# Engineering an antibody Fv against a DUF3572 protein

An arginine stands out at this site on the DUF3572 domain-containing protein from Pseudomonadota: it sits in a loop, whereas the other residues of the site lie in helices. The binder is an antibody Fv. All structures and binding effects described here come from computation rather than measurement, and may be mistaken.

Target: MKSEQAETIALQALSFLVRDDKLLSHFLMTTGLTPQELKKRIREPDLLGGVLDAILSNDTILLDFCNATSLSPETIVMARRALPGGFTIE

Starting Fv: VH: EVQLVESGGGLVQPGGSLRLSCAASGFTFSSYEMNWVRQAPGKGLEWVSWIRPDGSLSYYADSVKGRFTISRDNAKNSLSLQMNSLRDEDTAVYYCARVDVRSDDFGLDVWGQGTTVTVSS VL: DIQMTQSPSSVSASVGDRVTITCRASQGIFDSLAWYQQKPGKAPKFLIYAASSLQSGVPSRFSGSGSGTDFTLTISSLQPEDFATYYCLQNFIFPWTFGGGTKVEIK

In silico complex, binder last:
């Protein structure tokens, strides 16, 4: 998977995650980001990898995202691997 | 002195294609995120697309995804929008706009004059 | 997508009047709201960023306020050059979305 395709999927995932106030609050708390820092860093590959980690960490969120986008869970895993930190434990 | 100048607008039939260009001058183009924003006749502003400074990532409004491609040539200080499978609802003035990278707010601080695209039979 | 609801759609005012324009987001966007001014046949002009901060060169009669979902642009004493259409923009997340606009017309 090319890095541009992986980053595009991660931007879709971020838009999905942000639509739920509870998911957004959990993401900010888990990453330690302020809303301003999220806004600034939404454009960076290392933050985009972290968004996919948040999606992959919860099976219900992952399945809901995959249904909304018609992407497979395997495709999300491949996207994570194509972004910075992709060799980390899955 | 900072300038953006759009070109390439015109009349096209539904299903047709058109390529818009935006010439940048007076700033370090390769350091700035760029956008296309459009405005249908008598209507409000609609964000269309965004591209990263190095061109390695782009993103699109759902209304144009799969039909439009944003690109940039940093050696030529040029932004482009390739528009395929054009529809009547794509009729608008198209603006290119620069993101202010000097503040953490990411506002659209410099706009071109716009180029007009008309899609009709 | 975050919808931006702008009101009123138009306002008739006289020179010297106080004009207030509101913008409401469909979900929280913190302070990630910008305001733009557009005159007929011209590109938009950047006025306010981060809900309340004036862009360089913008007259002090313009002010912005709000956070979360409810935002306001105020012109404290309307001048002849202020007759224009005003737009809010949420720039928190993609896709970025504009409000529908508010036309400020001479009474």
């Amino acid at each position: 998977m090319k890095s541009e395709q992986a980053e595009t999927i991660a931007l879709q995932a971020l838009s999905f995650l942000v639509r739920d106030d509870k998911l957004l609050s959990h993401f900010l708390m888990t990453t330690g980001l302020t809303p301003q820092e999220l806004k600034k860093r939404i454009r960076e590959p290392d933050l985009l990898g972290g968004v996919l980690d948040a999606i992959l960490s919860n099976d219900t969120i992952l399945l809901d995202f995959c249904n909304a986008t018609s992407l497979s869970p395997e495709t999300i895993v491949m996207a994570r691997r194509a972004l910075p930190g992709g060799f980390t434990i899955e | 002195e900072v300038q953006l100048v759009e070109s390439g607008g015109g009349l096209v039939q539904p299903g047709g294609s058109l390529r818009l260009s935006c010439a940048a001058s007076g700033f370090t183009f390769s350091s700035y995120e760029m956008n296309w924003v459009r405005q249908a006749p008598g209507k409000g502003l609609e964000w269309v697309s965004w591209i990263r400074p190095d061109g390695s990532l782009s993103y699109y409004a759902d209304s144009v995804k799969g039909r439009f491609t944003i690109s940039r040539d940093n050696a030529k200080n040029s932004l482009s929008l390739q528009m395929n499978s054009l529809r009547d609802e794509d009729t608008a003035v198209y603006y290119c706009a620069r993101v202010d990278v000097r503040s953490d707010d990411f506002g659209l601080d410099v706009w071109g004059q716009g180029t007009t695209v008309t899609v009709s039979s | 997508d975050i919808q931006m609801t702008q009101s009123p759609s138009s306002v008739s005012a006289s020179v010297g009047d106080r004009v207030t324009i509101t913008c409401r987001a469909s979900q929280g966007i913190f302070d990630s709201l910008a305001w733009y001014q557009q005159k007929p046949g011209k590109a938009p002009k950047f006025l306010i960023y981060a809900a309340s901060s004036l862009q360089s060169g913008v007259p002090s009669r313009f002010s912005g306020s709000g956070s979360g979902t409810d935002f306001t642009l105020t012109i404290s004493s309307l001048q002849p050059e202020d007759f224009a259409t005003y737009y809010c923009l949420q720039n928190f997340i993609f896709p970025w979305t504009f409000g529908g606009g508010t036309k400020v017309e001479i009474k």

Numbering is sequential along each chain. Binder residues are labelled heavy-chain or light-chain, and all others belong to the target. Each variant is made from, and compared with, the working design, the best so far.

## Around the loop arginine

The first variant is heavy-chain p.Arg52Ile + light-chain p.Asn91Pro. The CDR-H2 arginine forms a salt bridge with Glu7 and hydrogen-bonds to the Arg43 backbone, while the CDR-L3 asparagine hydrogen-bonds to Lys39. Predicted affinity is far lower, and no reliable binding mode emerges. Neither new side chain can form those bonds, which may explain the loss.

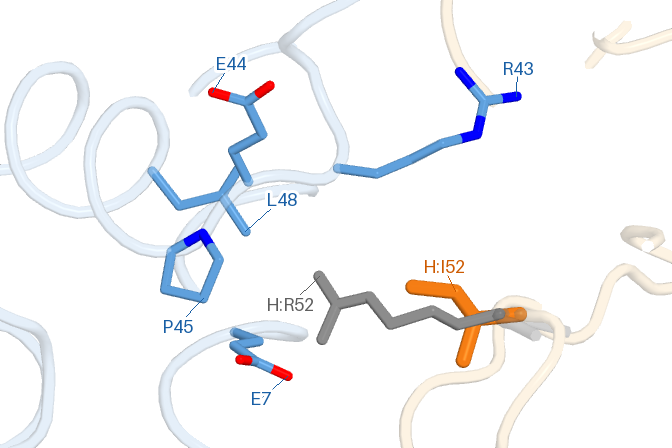
Heavy-chain p.Arg52Ile, with the old side chain gray, the new one orange, and target Glu7, Arg43, Glu44, Pro45 and Leu48 blue. These views use one predicted model apiece and draw its polar contacts as dashes; a bond that most other predictions lack is treated as absent in the text.

Heavy-chain p.Trp50Met + light-chain p.Trp96Pro replaces tryptophans in CDR-H2 and CDR-L3 that only graze Arg43. The calculation strongly disfavors the pair and cannot place the Fv with confidence. Such light contacts explain little, though the substitutions may disturb loop shape.

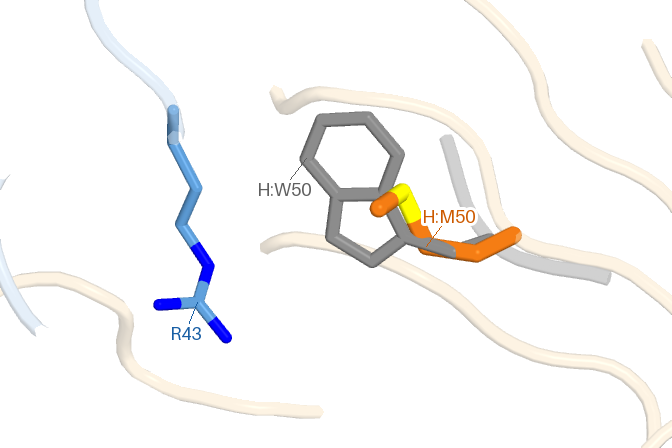
Heavy-chain p.Trp50Met beside Arg43, overlaid on the earlier pose.

In heavy-chain p.Glu33Asp + p.Tyr59Pro, the original CDR-H1 glutamate packs against Arg43 and pairs with its charge, and the CDR-H2 tyrosine rests on Leu11. The modelled interaction gets much weaker, and the pose is uncertain. Aspartate may be too short, or proline may distort the backbone.

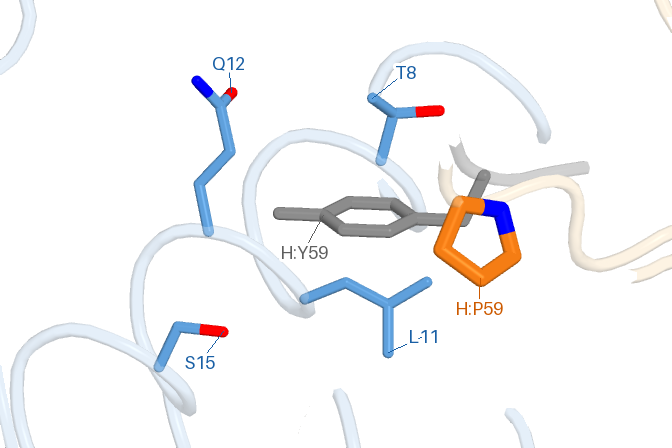
Heavy-chain p.Tyr59Pro near Thr8, Leu11, Gln12 and Ser15, overlaid on the earlier pose.

## The heavy-chain loops

Heavy-chain p.Gly55Tyr changes a CDR-H2 glycine that has no consistent target contact. By the model, this variant is less likely to bind, and its placement is unresolved. The loop may need a backbone conformation that glycine adopts more easily.

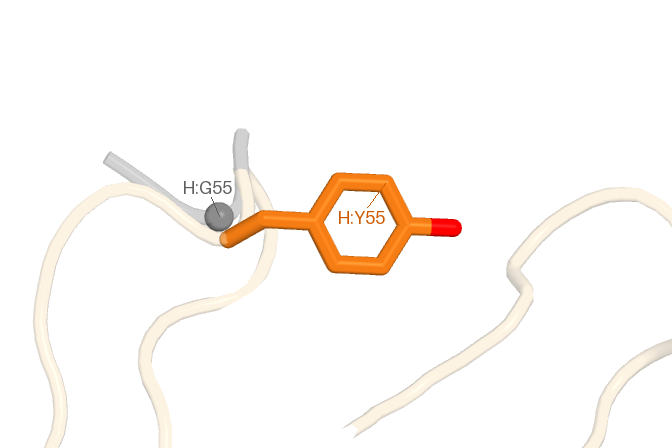
Heavy-chain p.Gly55Tyr, with no target residue near enough to be drawn.

Heavy-chain p.Glu33Ile + p.Asp104Glu alters the salt-bridge partners of Arg43 and Lys40, respectively. Predicted affinity falls sharply, with no dependable pose. Isoleucine cannot balance arginine's charge, although the longer acid in CDR-H3 could also contribute.

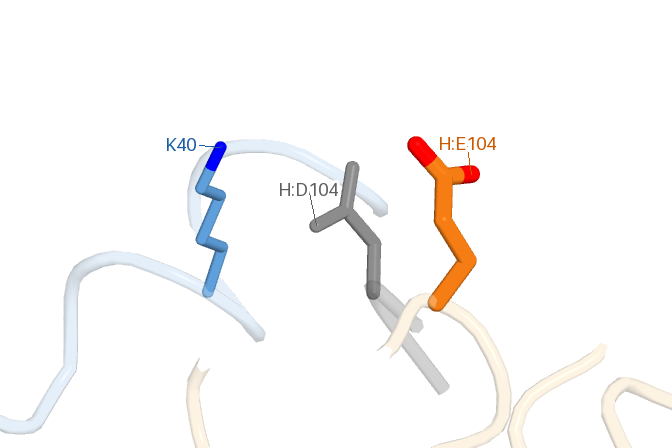
Heavy-chain p.Asp104Glu beside Lys40, overlaid on the earlier pose.

Heavy-chain p.Leu57Trp enlarges a CDR-H2 residue lying against Glu7 and Leu11. The modelled interaction is essentially unchanged, so the starting Fv remains the working design. Tryptophan packs only against Glu7, and light-chain Phe92 loses contact with Leu24. In this setting, the extra ring surface appears to go unused.

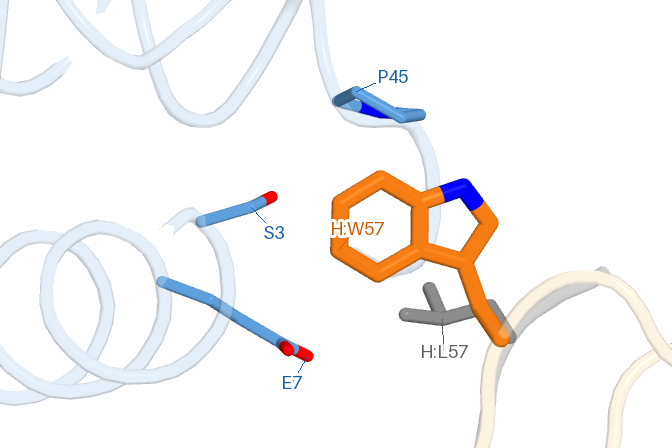
Heavy-chain p.Leu57Trp near Ser3, Glu7 and Pro45, with the old binder overlaid on the new pose.

## CDR-H3 and the light-chain loops

Next comes heavy-chain p.Phe106Tyr + light-chain p.Phe30Ile. The CDR-H3 phenylalanine lies against Lys39, Lys40 and Arg43, and the CDR-L1 phenylalanine against Leu24 and Pro35. Predicted affinity is higher, and both substitutions enter the working design.

Tyrosine keeps the Arg43 packing and hydrogen-bonds to the Lys40 backbone, while isoleucine retains only Pro35. Light-chain Asp31 gains a salt bridge to Lys39, which loses its hydrogen bonds with light-chain Ser32 and the heavy-chain Asp105 backbone. Light-chain Phe92 now reaches Ile42. A smaller CDR-L1 residue may let the light chain settle differently, but this pair cannot separate the two effects.

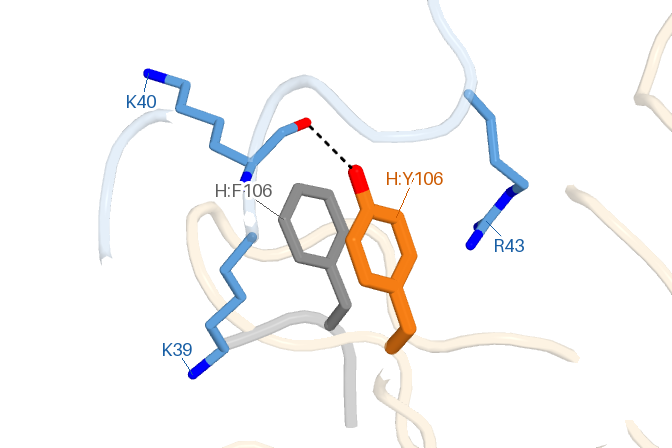
Heavy-chain p.Phe106Tyr with Lys39, Lys40 and Arg43.

Heavy-chain p.Tyr59Gln + light-chain p.Ile93His changes the tyrosine on Leu11 and a CDR-L3 isoleucine nestled among Leu14, Ser15, Val18 and Ile42. The calculation disfavors this variant. Glutamine still meets Leu11, but histidine keeps only Ser15, and the backbone of light-chain Phe94 loses its hydrogen bond to that serine. A polar ring probably suits this largely hydrophobic patch poorly.

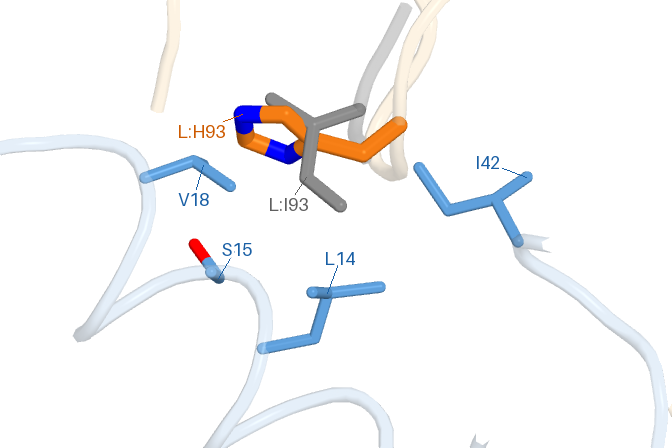
Light-chain p.Ile93His among Leu14, Ser15, Val18 and Ile42.

Light-chain p.Trp96Glu puts an acid where tryptophan brushes Arg43. Predicted affinity stays about level, and the substitution is not kept. Glutamate does form a salt bridge with Arg43, but the cost of removing water from the charge, or of losing the ring, may cancel the benefit.

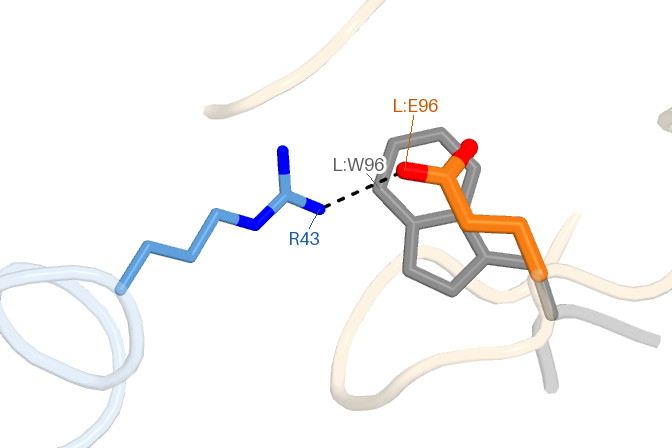
Light-chain p.Trp96Glu beside Arg43.

In heavy-chain p.Tyr106Phe + light-chain p.Gln27Met, both outgoing residues hydrogen-bond to target backbone: tyrosine at Lys40 and the CDR-L1 glutamine at Val18. They also touch Arg43 and Arg19, respectively. The modelled interaction gets stronger, and both substitutions are carried forward. Phenylalanine packs against Lys40 and Arg43, and methionine against Val18 and Arg19. Lysine and arginine have long hydrocarbon stems, so nonpolar packing plausibly compensates for the lost bonds, though neither substitution can be credited alone.

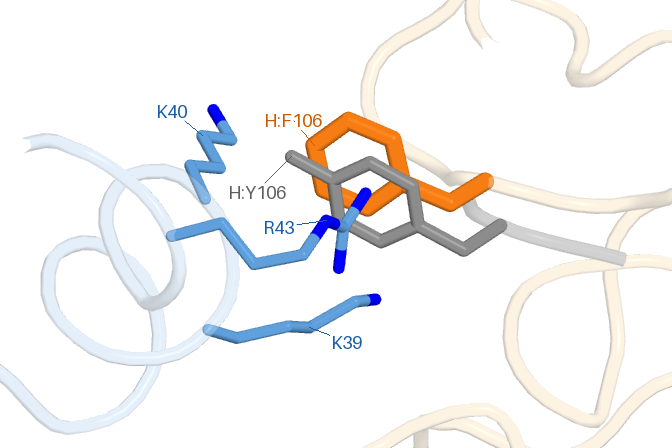
Heavy-chain p.Tyr106Phe with Lys39, Lys40 and Arg43.

## The helical face around Leu11

Heavy-chain p.Leu57Asn + light-chain p.Phe94Tyr replaces a leucine now touching Glu4 and Glu7 and a CDR-L3 phenylalanine spanning Leu11 and Arg43. The model finds binding far less likely and offers no trustworthy pose. Both substitutions add polarity, which may be costly in these packed positions.

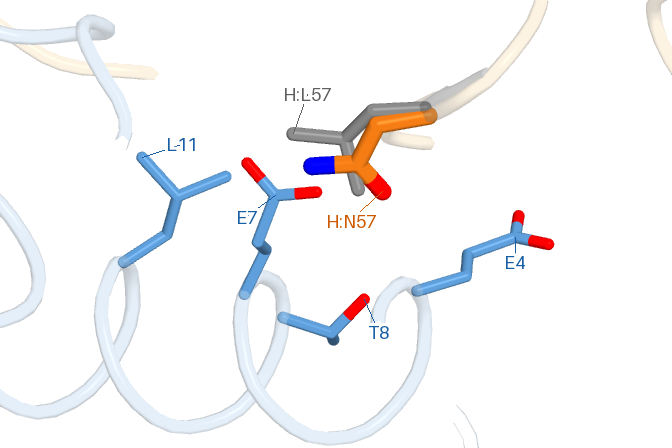
Heavy-chain p.Leu57Asn near Glu4, Glu7, Thr8 and Leu11, overlaid on the earlier pose.

Light-chain p.Phe92Ile + p.Phe94Arg exchanges the ring on Val18 and Ile42 along with the ring on Leu11 and Arg43. This variant is heavily disfavored by the calculation, and its orientation is uncertain. Lost aromatic surface and a positive charge close to Arg43 are both plausible causes.

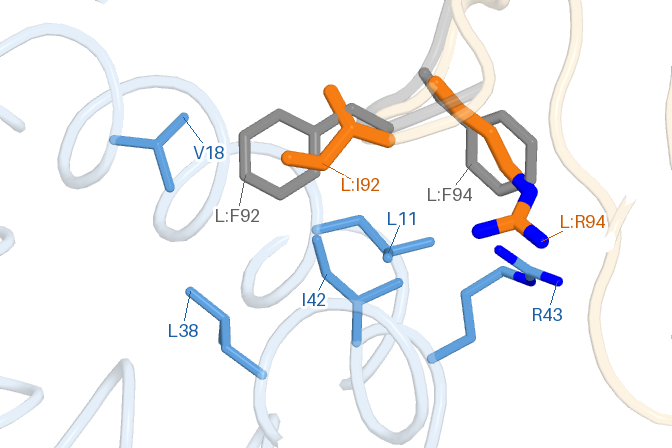
Light-chain p.Phe92Ile + p.Phe94Arg with Leu11, Val18, Leu38, Ile42 and Arg43, overlaid on the earlier pose.

Light-chain p.Ile30Phe + p.Ile93Val changes one isoleucine on Pro35 and another on Ser15 and Val18. Predicted affinity is much lower. Phenylalanine reaches Leu24, Leu28 and Pro35, and valine meets Leu14 and Val18. However, heavy-chain Asp105 loses a salt bridge to Lys39, and heavy-chain Asp104 stops packing against Lys40. The local gains may come at the price of a shifted interface.

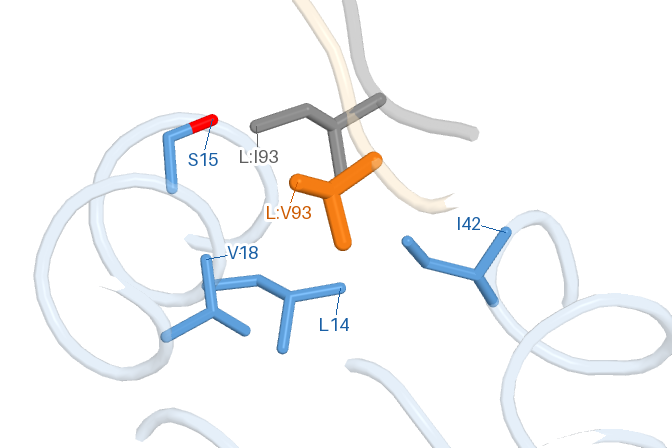
Light-chain p.Ile93Val among Leu14, Ser15, Val18 and Ile42.

Heavy-chain p.Leu57Trp now recurs, this time replacing a leucine that lies against Glu4 and Glu7. The calculation favors it, and it joins the working design. Tryptophan packs against Glu4, Glu7, Leu11, Arg43 and Leu48 and hydrogen-bonds to Thr8, as befits a broad ring bearing a polar NH. The same substitution was neutral before light-chain Met27 and Ile30 were present, which suggests that one or both help seat the Fv where the ring can be used.

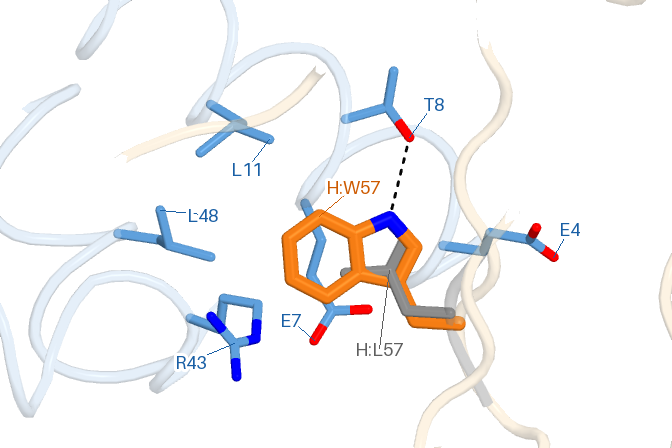
Heavy-chain p.Leu57Trp with Glu4, Glu7, Thr8, Leu11, Arg43 and Leu48.

Heavy-chain p.Ser58His + light-chain p.Ile93Phe enlarges a CDR-H2 serine that skims Glu4 and the isoleucine now contacting Leu11, Leu14, Ser15 and Ile42. The modelled interaction weakens greatly. Yet histidine packs against and hydrogen-bonds to Glu4, and phenylalanine keeps the old partners while adding Val18. The contacts do not explain this result.

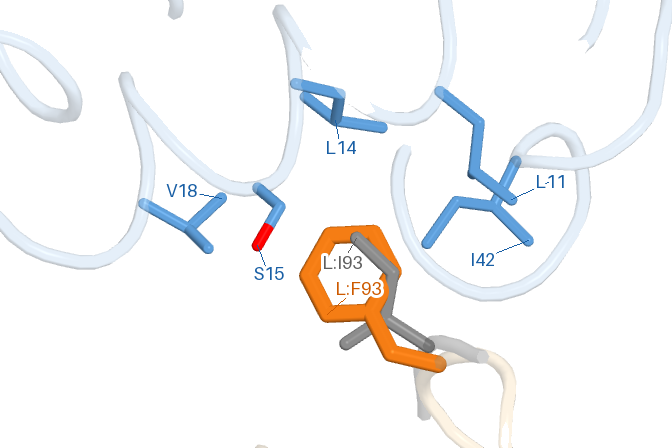
Light-chain p.Ile93Phe among Leu11, Leu14, Ser15, Val18 and Ile42.

## The flanks of the site

Light-chain p.Ile30Phe, on its own, replaces the isoleucine resting on Pro35 and Lys39. Predicted affinity drops steeply. The ring touches Leu24 and Pro35 but gives up Lys39. This isolates a preference for isoleucine in the present background, perhaps because its compact shape fits better beside the lysine.

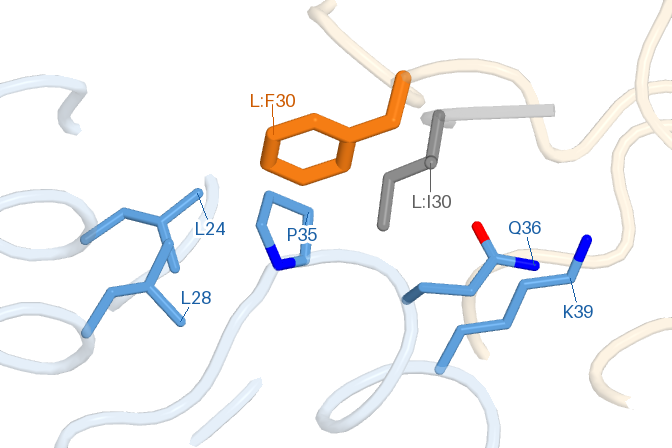
Light-chain p.Ile30Phe with Leu24, Leu28, Pro35, Gln36 and Lys39.

Heavy-chain p.Trp57Tyr + p.Tyr59Phe swaps the broadly packed tryptophan bonded to Thr8 and the tyrosine on Leu11. Binding becomes much less likely, by the model, and no clear pose is found. Tyrosine may fail to reproduce the indole's reach and bonding geometry, though the hydroxyl lost from heavy-chain Tyr59 could matter too.

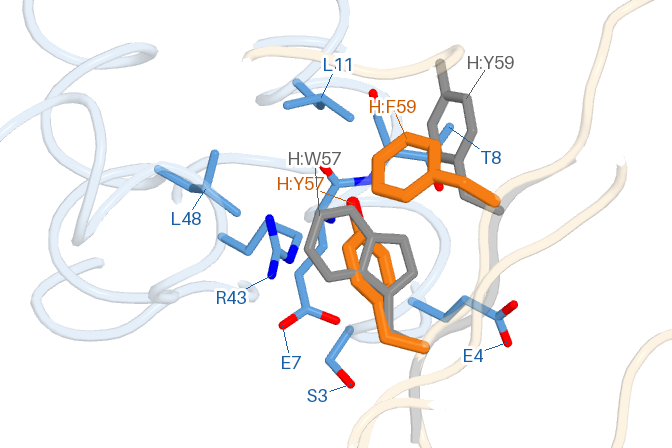
Heavy-chain p.Trp57Tyr + p.Tyr59Phe near Glu4, Glu7, Thr8, Leu11, Arg43 and Leu48, overlaid on the earlier pose.

Heavy-chain p.Ser58Ala + p.Phe106Leu trims the serine near Glu4 and the phenylalanine on Lys40 and Arg43. The modelled interaction gets weaker. Alanine still scarcely reaches Glu4, while leucine retains Arg43 but loses Lys40. A flat ring probably spans these basic side chains better, although alanine's effect is not isolated.

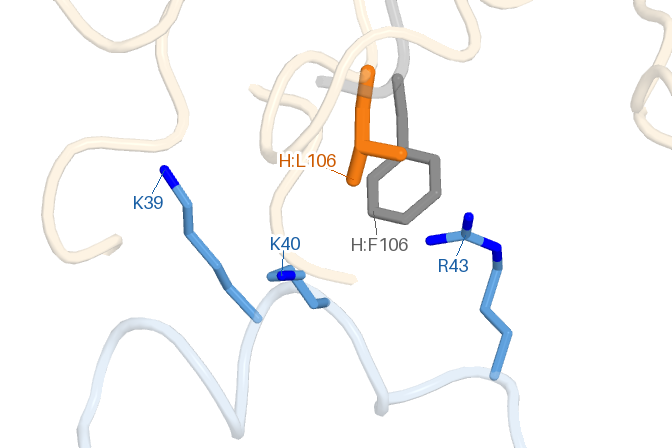
Heavy-chain p.Phe106Leu with Lys39, Lys40 and Arg43.

## The whole interface

The best design overall carries heavy-chain p.Leu57Trp + light-chain p.Gln27Met + light-chain p.Phe30Ile. Its predicted affinity is far higher than that of the starting Fv, and its interface is modelled with confidence.

Final Fv: VH: EVQLVESGGGLVQPGGSLRLSCAASGFTFSSYEMNWVRQAPGKGLEWVSWIRPDGSWSYYADSVKGRFTISRDNAKNSLSLQMNSLRDEDTAVYYCARVDVRSDDFGLDVWGQGTTVTVSS VL: DIQMTQSPSSVSASVGDRVTITCRASMGIIDSLAWYQQKPGKAPKFLIYAASSLQSGVPSRFSGSGSGTDFTLTISSLQPEDFATYYCLQNFIFPWTFGGGTKVEIK

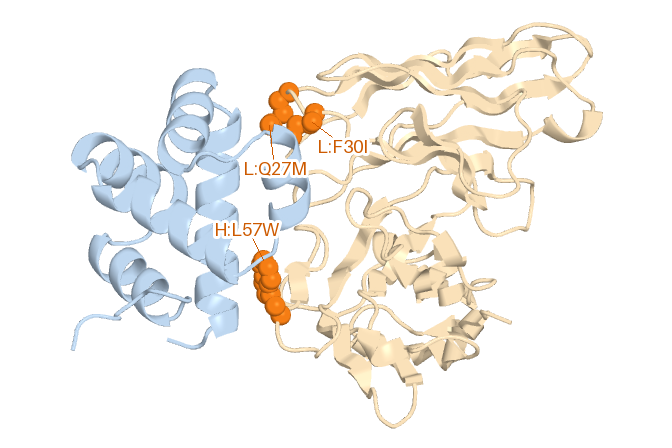
The final complex, with the target pale blue, the binder pale orange, and side chains that differ from the start as orange spheres.

The predictions favor surrounding Arg43 with an acid, heavy-chain Glu33, and with the aromatic rings of heavy-chain Trp50, heavy-chain Phe106 and light-chain Phe94. Nearby charges are matched by heavy-chain Arg52 at Glu7 and light-chain Asp31 at Lys39. Support for these positions comes from modelled contacts and paired substitutions, so their individual weights are uncertain.

Along the helices, the predictions favor well-fitted hydrophobic side chains: heavy-chain Trp57 by Thr8 and Leu11, light-chain Phe92 and Ile93 against Ile42, light-chain Met27 on Val18 and Arg19, and light-chain Ile30 by Pro35 and Lys39. They disfavor phenylalanine at light-chain position 30 and tyrosine in place of heavy-chain Gly55. Variants that put proline into these loops, or polar groups at light-chain positions 93 and 94, also fare poorly. Extra contacts alone do not ensure higher predicted affinity, and a side chain's value can depend on the rest of the Fv.